# Designing an antibody Fv against a Clostridium ATP synthase delta/epsilon chain

A surface that mixes charged and nonpolar groups poses a chemical problem: a binder must cover the nonpolar parts while compensating each charge for the water it loses. The target here, an ATP synthase delta/epsilon chain alpha-helix domain-containing protein from Clostridium, presents helices rich in lysine and arginine beside less polar strands.

Target sequence: MSSTFKMQIITPEKTAFDGDIQSITVQTGEGYIELMARHESILLKTLPTIAKVILGDGTKAEYFISGGIAKFEGNELKLCVGALETKEDIDLGRAKEAKDRAEKRLKESNWNEKRAQAALQRSILRIRLKEQ

Starting Fv: VH: EVQLVESGGGLIQPGGSLRLSCAASGLYVYLNYMSWVRQAPGKGLEWVSVIDTDGNTYYADSVKGRFTISRDNSKNTLYLQMNSLRAEDTAVYYCARDKDEGESWGQGTLVTVSS VL: DIQMTQSPSSLSASVGDRVTITCQASQDISDVLNWYQQKPGKAPKLLIYDADHLETGVPSRFSGSGSGTDFTFTISSLQPEDIATYYCQQDFSLPLTFGQGTRLEIK

A model of the two together, with the target as the first chain:
Amino acid sequence: MSSTFKMQIITPEKTAFDGDIQSITVQTGEGYIELMARHESILLKTLPTIAKVILGDGTKAEYFISGGIAKFEGNELKLCVGALETKEDIDLGRAKEAKDRAEKRLKESNWNEKRAQAALQRSILRIRLKEQ
Amino acid sequence: EVQLVESGGGLIQPGGSLRLSCAASGLYVYLNYMSWVRQAPGKGLEWVSVIDTDGNTYYADSVKGRFTISRDNSKNTLYLQMNSLRAEDTAVYYCARDKDEGESWGQGTLVTVSS
Amino acid sequence: DIQMTQSPSSLSASVGDRVTITCQASQDISDVLNWYQQKPGKAPKLLIYDADHLETGVPSRFSGSGSGTDFTFTISSLQPEDIATYYCQQDFSLPLTFGQGTRLEIK
């Protein structure tokens, strides 16, 4: 019997996930962290990544998440992110166009270089999730 | 749906101070580049300030040292603190999200600096 | 600072006409140029980014072109709802700067 905890993933538009899970792995500024049942209380900033989830029934799911904040407290996880996308949500054509735009901007020395790097990271992650 | 709602404009005397607010829904202000842009009555658009996702702030020369852009992540609100106001600061002030995730603008709030 | 010079400052055209507005940057800005539409009493609306990319939901009669210092905005067949002031804006370097605007009216 695998221990579970409640997770909500909240985007600005909606609660995009609400259910019991066994674990989730997300990226932070200090590397990847796996959150499991009865994890100590923690508040952390998450980075864009392909989040790896073991659902309550033991099946595996993967989601693109953009950056946000994760709060684990009282055996519940609330993850507030800018976007949550499944493989089915991703338009490969638009993701490739976003990648191409970001790569072009990174070759230009201007004030939006950080924006271009962030957009590149997001587009690469979306393409990776879609094509795997 | 993204909504940006500015408030805090009004009539103020030269040398006064005002704080503008921009309440956001449909986006998280700390995950976006957020800007203030102003438009004097009957005139064109002028960029005022931007805050990036790391919290770095940037200003037009005309307001540098007098205006401060900031945000409160718990309230999902962007601010513009305006000090030492001058007549030439009279404008409608818009808050806006940068185009990378879809550009959005508020309705604007009028600041009038007059004796 | 990068100066953006927009031409013409105003124009009148008939429904169905092809309308062209130009924007010139005081230095090379690559293609990092946006076009905005502003109707009276409203906030600006982004139409075109990166010189030639249409924003989502913008009608295909709007287009842009150019790179470097010379940029063009075109409405292929003017519609009554296109009455507005149009601004170019460079996003290449701070301070971000706008053209002075082009006021478009229908004859």
């Amino acid at each position: 019997m695998s221990s579970t905890f409640k997770m909500q993933i909240i985007t600005p538009e909606k609660t995009a996930f609400d259910g019991d899970i066994q674990s989730i792995t997300v990226q932070t500024g200090e590397g990847y962290i796996e959150l499991m049942a009865r994890h100590e209380s923690i508040l952390l900033k998450t980075l864009p990544t392909i989040a790896k989830v073991i659902l309550g029934d033991g099946t595996k799911a993967e989601y693109f998440i953009s950056g946000g904040i994760a709060k684990f407290e009282g055996n519940e996880l609330k993850l507030c992110v800018g976007a949550l996308e499944t493989k089915e949500d991703i338009d490969l054509g638009r993701a490739k166009e976003a990648k191409d735009r970001a790569e072009k901007r990174l070759k230009e020395s201007n004030w939006n270089e950080k924006r271009a790097q962030a957009a590149l990271q997001r587009s690469i992650l979306r393409i990776r999730l879609k094509e795997q | 749906e993204v909504q940006l709602v500015e408030s805090g404009g009004g009539l103020i005397q030269p040398g006064g101070s005002l704080r503008l607010s921009c309440a956001a829904s449909g986006l998280y202000v700390y995950l976006n580049y957020m800007s203030w842009v102003r438009q004097a009555p009957g005139k064109g658009l002028e960029w005022v300030s931007v805050i990036d996702t790391d919290g770095n702030t940037y200003y037009a020369d005309s307001v540098k040292g007098r205006f401060t852009i900031s945000r409160d992540n718990s309230k999902n609100t962007l601010y513009l603190q305006m000090n030492s106001l001058r007549a030439e600061d009279t404008a409608v002030y818009y808050c806006a999200r940068d185009k990378d995730e879809g550009e959005s603008w508020g309705q604007g709030t009028l600041v009038t600096v007059s004796s | 600072d990068i100066q953006m010079t927009q031409s013409p400052s105003s124009l009148s055209a008939s429904v169905g006409d092809r309308v062209t507005i130009t924007c010139q940057a005081s230095q090379d800005i690559s293609d990092v140029l946006n076009w905005y539409q502003q109707k009276p009493g409203k906030a600006p609306k982004l139409l075109i980014y990166d010189a030639d990319h249409l924003e989502t939901g913008v009608p295909s009669r709007f287009s842009g072109s150019g790179s470097g210092t010379d940029f063009t905005f075109t409405i292929s067949s003017l519609q009554p709802e296109d009455i507005a002031t149009y601004y170019c804006q460079q996003d290449f370097s701070l301070p971000l700067t706008f053209g002075q605007g082009t006021r478009l009216e229908i004859k």

All structures and effects on binding are computed rather than measured, reflecting a prediction model's assessment of the interface. Numbering runs sequentially along each chain, and numbered residues without a heavy-chain or light-chain label belong to the target. The starting Fv is the first running best.

1. Heavy-chain Y28M with light-chain F92T is predicted to be harmful. Heavy-chain Tyr28 rests against Thr11, Pro12, Cys80 and Val81, whereas light-chain Phe92 only grazes Ser109, Asn110 and Trp111. Losing the tyrosine ring may be the greater cost, but the variant cannot be placed reliably enough to tell.

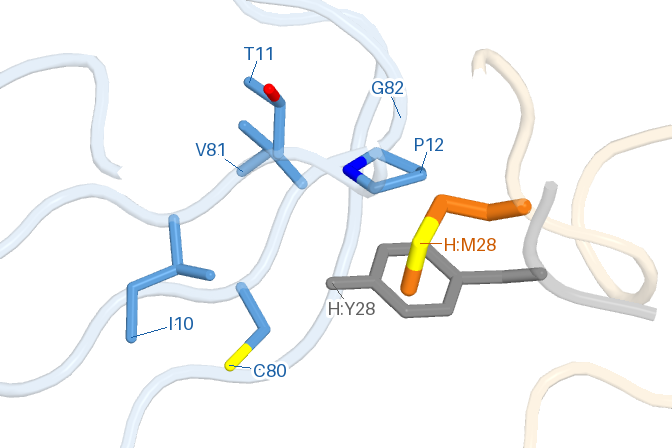
Heavy-chain Y28M near Thr11, Pro12, Cys80 and Val81, with the old side chain gray, the new one orange and target residues blue. Each close-up shows one of several predicted models, with close polar atoms joined by dashes; the text goes by what most predictions agree on, which may be fewer bonds.

2. Heavy-chain Y28W with light-chain V32Y outperforms the start in silico and becomes the running best. The tryptophan keeps contact with Thr11 and Pro12 and adds a hydrogen bond to the Val81 backbone. Where the light-chain valine met only Arg105, tyrosine also reaches Asn112 and hydrogen-bonds to Glu108 and Asn110. Both larger side chains combine a broad ring with a hydrogen-bond donor, so either could explain the gain.

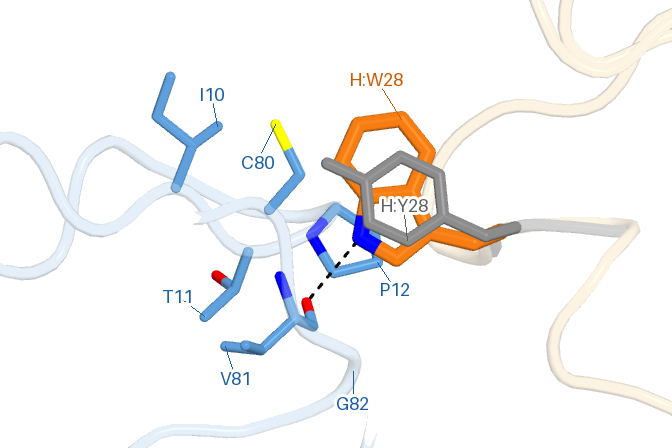
Heavy-chain Y28W beside Thr11, Pro12, Cys80 and Val81.

3. Heavy-chain Y30E with light-chain Y32S is a far poorer predicted binder. In the running best, heavy-chain Tyr30 lies against Ile69 and hydrogen-bonds to the Cys80 backbone. The new geometry is uncertain, but glutamate probably suits that nonpolar neighbour badly, and serine lacks the light-chain tyrosine's reach.

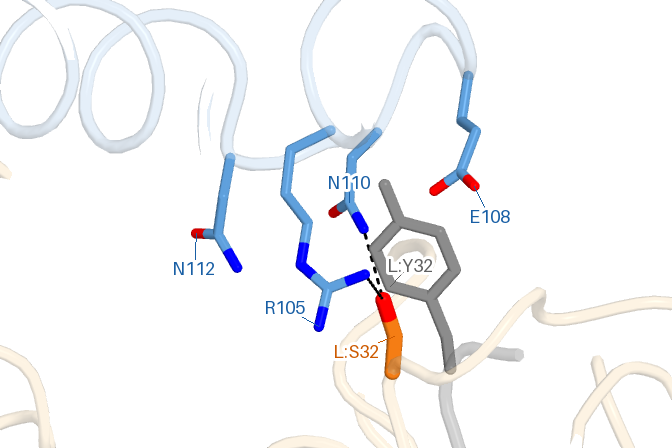
Light-chain Y32S with Arg105, Glu108, Asn110 and Asn112.

4. Heavy-chain V50I with light-chain D31Y underperforms in silico. Isoleucine touches Trp111, as valine did. The new tyrosine hydrogen-bonds to the backbone of Lys104 and Arg105 but gives up the aspartate's salt bridge to Lys104. That charge pair may be worth more, even though it puts an acid near Glu108.

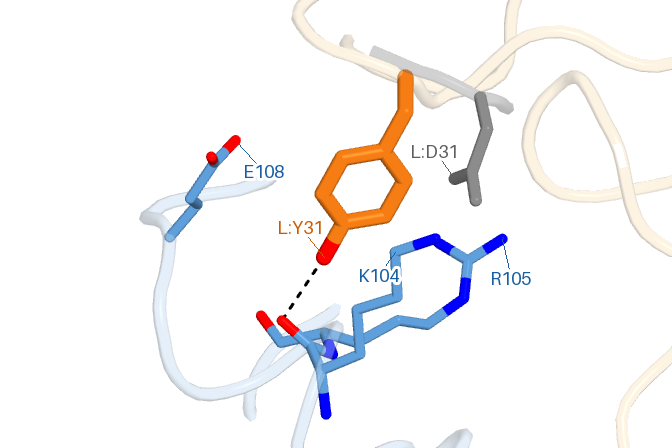
Light-chain D31Y beside Lys104, Arg105 and Glu108.

5. With heavy-chain D52E and light-chain Y32V, the Fv is less likely to bind, by the model. Glutamate preserves the salt bridge to Lys114 and adds a hydrogen bond to Asn112. Valine keeps Arg105 but loses Glu108, Asn110 and Asn112, which seems the likelier cause.

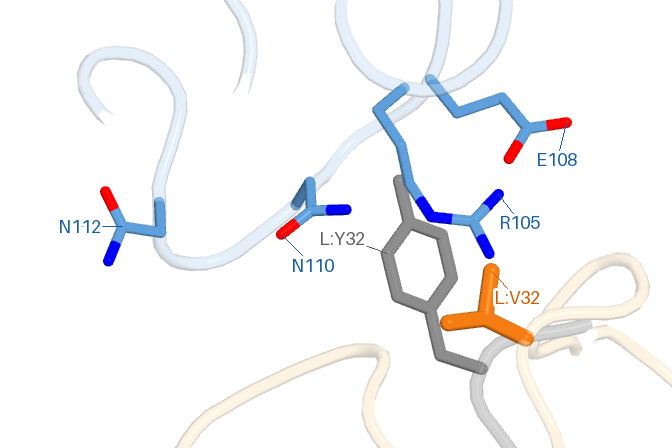
Light-chain Y32V with Arg105, Glu108, Asn110 and Asn112.

6. Heavy-chain W28V with light-chain D50Q is predicted to be very harmful. No dependable structure emerges. On chemical grounds, valine cannot supply the indole's hydrogen bond to Val81, and neutral glutamine cannot replace the salt bridge from light-chain Asp50 to Arg105.

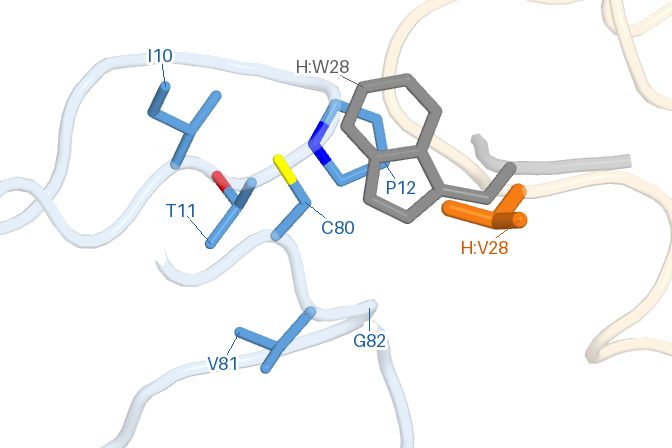
Heavy-chain W28V near Thr11, Pro12, Cys80 and Val81.

7. Heavy-chain Y30F with light-chain Y32A underperforms badly in silico. Phenylalanine sits against Gly68 and Ile69 but, lacking a hydroxyl, loses the hydrogen bond to Cys80. Alanine makes no lasting contact where tyrosine reached from Arg105 to Asn112, and this broader loss probably dominates.

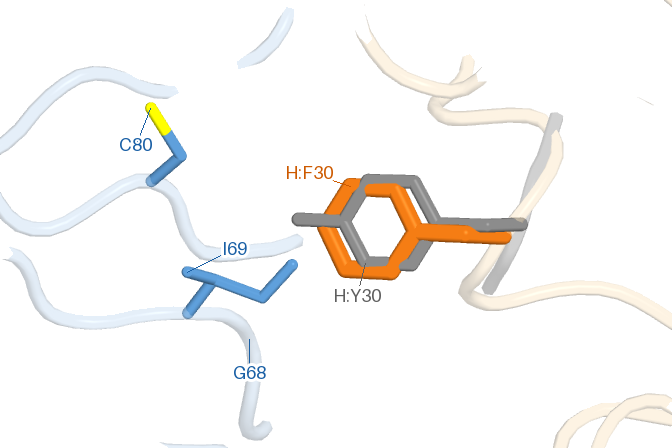
Heavy-chain Y30F beside Gly68, Ile69 and Cys80.

8. Heavy-chain Y33K/D100L gives a much poorer predicted binder. Heavy-chain Tyr33 normally lies against Trp111 and Arg115, while heavy-chain Asp100 pairs with the charge of Arg115. The model cannot position this variant with confidence, but adding a cation and removing an anion beside arginine plausibly creates repulsion.

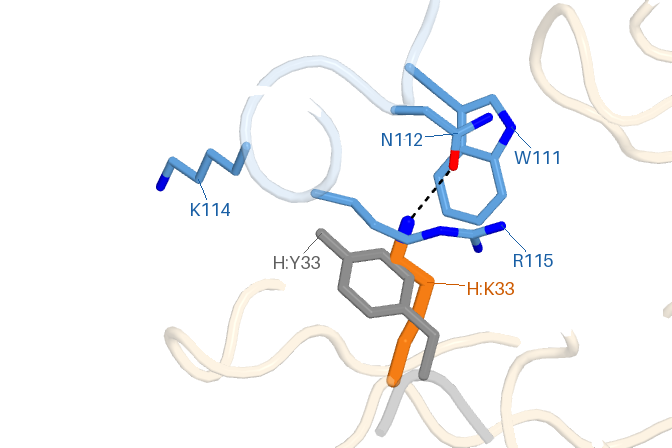
Heavy-chain Y33K with Trp111, Asn112, Lys114 and Arg115.

9. Heavy-chain Y58D with light-chain Y32D is far less likely to bind, by the model. The mutations remove the heavy-chain ring touching Trp111 and the light-chain ring bonded to Glu108 and Asn110. The new contacts are unresolved, but even on a basic surface, aspartate may be a poor neighbour for an indole or a glutamate.

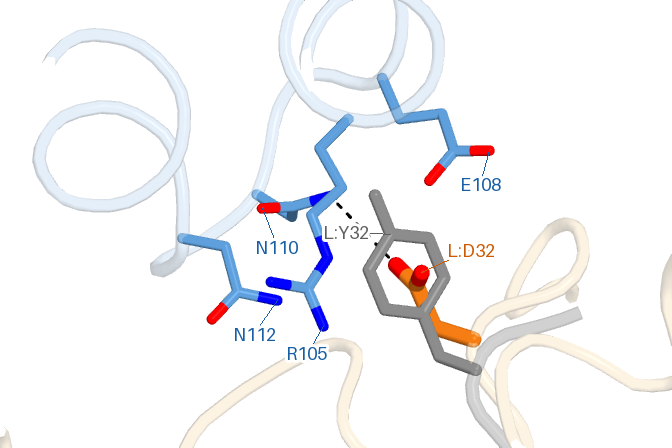
Light-chain Y32D near Arg105, Glu108, Asn110 and Asn112.

10. Heavy-chain N56D with light-chain F92H is predicted to be helpful, and both mutations join the running best. The asparagine scarcely reached Lys114, whereas aspartate forms a salt bridge with it. Histidine retains the phenylalanine's contact with Asn110 and its main-chain hydrogen bond to Trp111. The added charge pair is the clearest explanation, although neither mutation is tested alone.

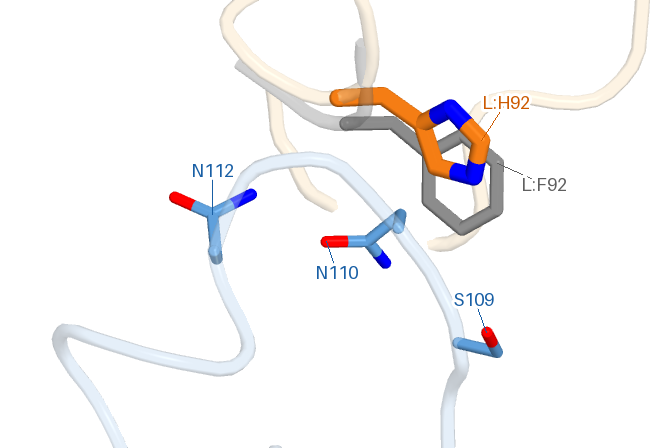
Light-chain F92H beside Ser109, Asn110 and Asn112.

11. Heavy-chain W28Y with light-chain Y32V, restoring both starting residues, yields a poorer predicted binder. The tyrosine still touches Val81 but makes no hydrogen bond to it, and valine again meets only Arg105. Light-chain Asp91 regains bonds to Trp111 and Arg115, apparently without compensating. This reversal supports the pair introduced in variant 2.

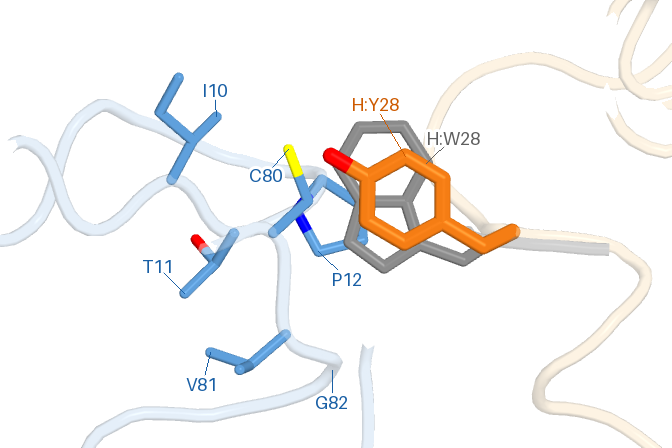
Heavy-chain W28Y with Thr11, Pro12, Cys80 and Val81.

12. Heavy-chain G26N with light-chain L94N underperforms in silico. The heavy-chain asparagine meets Glu13, which glycine only brushed. The light-chain asparagine still touches Trp111, but an amide probably covers the indole less favorably than leucine does. Light-chain His92 also loses its main-chain bond to Trp111.

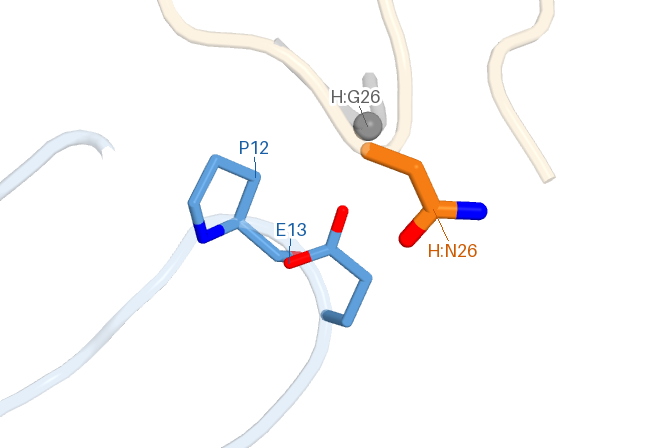
Heavy-chain G26N beside Pro12 and Glu13.

13. Heavy-chain Y33F/D98L is predicted to be harmful. Phenylalanine maintains the ring contacts with Trp111 and Arg115 and adds Lys114. Leucine hardly reaches Arg115, with which aspartate formed a salt bridge. The lost charge is a plausible cause, though the missing tyrosine hydroxyl could contribute.

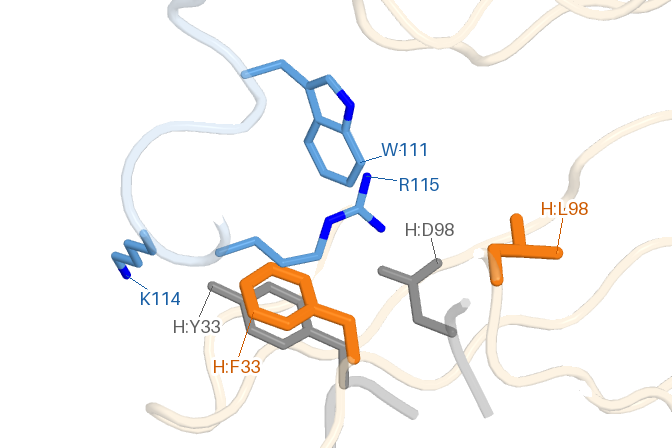
Heavy-chain Y33F/D98L with Trp111, Lys114 and Arg115.

14. Heavy-chain G26D with light-chain D91N makes binding much less likely, by the model. Locally both gain: the new aspartate pairs with Lys78, and asparagine adds hydrogen bonds to Trp111. Elsewhere, however, heavy-chain Trp28 and heavy-chain Tyr30 lose their bonds to the target backbone, and heavy-chain Leu31 leaves Gly67. Replacing the flexible glycine may unseat this heavy-chain loop.

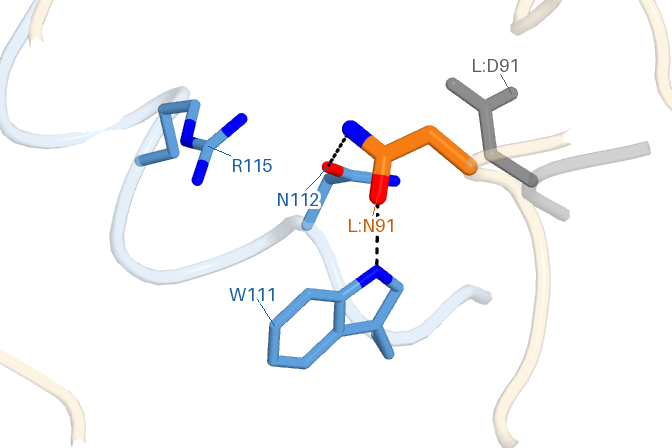
Light-chain D91N near Trp111, Asn112 and Arg115.

15. Heavy-chain Y33I with light-chain L94D is a far poorer predicted binder. Both original residues touch Trp111, and the tyrosine also meets Arg115. There is no trustworthy structure for the variant, but removing a ring and introducing a charge probably spoils the indole's nonpolar surroundings.

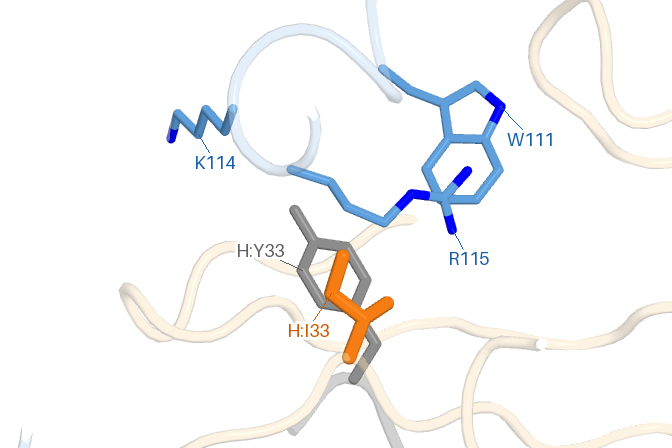
Heavy-chain Y33I beside Trp111, Lys114 and Arg115.

16. Heavy-chain Y30F with light-chain D91Y outperforms the running best in silico and replaces it. Phenylalanine stays against Gly68 and Ile69 without the Cys80 hydrogen bond, and the new tyrosine keeps the aspartate's main-chain bond to Asn112. These contacts do not explain the gain. It may be indirect, since heavy-chain Asp100 now pairs with Arg101, and heavy-chain Lys99 no longer sits near Arg101 and Arg115. The result also suggests that light-chain Y32A was the main liability in variant 7.

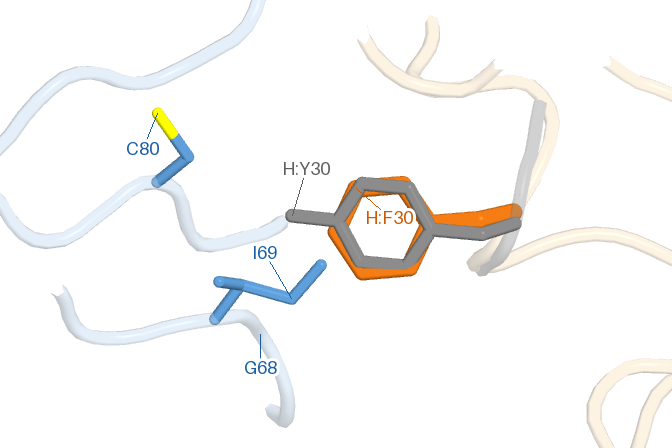
Heavy-chain Y30F with Gly68, Ile69 and Cys80.

Variant 16 is the overall best, carrying heavy-chain Y28W/Y30F/N56D and light-chain V32Y/D91Y/F92H. It is a far better predicted binder than the start, and its interface is modelled with confidence.

Final Fv: VH: EVQLVESGGGLIQPGGSLRLSCAASGLWVFLNYMSWVRQAPGKGLEWVSVIDTDGDTYYADSVKGRFTISRDNSKNTLYLQMNSLRAEDTAVYYCARDKDEGESWGQGTLVTVSS VL: DIQMTQSPSSLSASVGDRVTITCQASQDISDYLNWYQQKPGKAPKLLIYDADHLETGVPSRFSGSGSGTDFTFTISSLQPEDIATYYCQQYHSLPLTFGQGTRLEIK

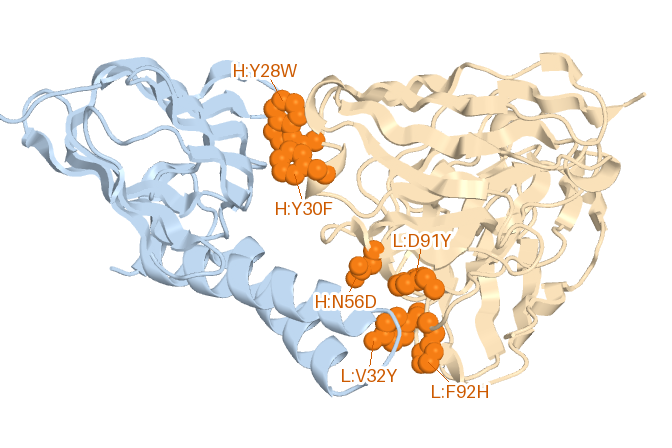
The final complex, with the target pale blue, the binder pale orange and side chains that differ from the start as orange spheres.

The predictions favor large rings that also donate hydrogen bonds: heavy-chain Trp28 against Thr11, Pro12 and Val81, and light-chain Tyr32 against Arg105, Glu108 and Asn110. Heavy-chain position 30 appears to need a ring over Gly68 and Ile69, though not a hydroxyl. Around Trp111, they favor aromatic or aliphatic cover from heavy-chain Tyr33, heavy-chain Tyr58 and light-chain Leu94.

Acids are favored where they face a particular basic residue: heavy-chain positions 52, 54 and 56 at Lys114, heavy-chain positions 98 and 100 near Arg115, and light-chain positions 31 and 50 at Lys104 and Arg105, respectively. The predictions argue against shrinking the aromatic residues, neutralizing these acids, replacing the cover on Trp111 with small polar or charged groups, or substituting heavy-chain Gly26. Because every variant changes two residues, each single-position preference remains an inference.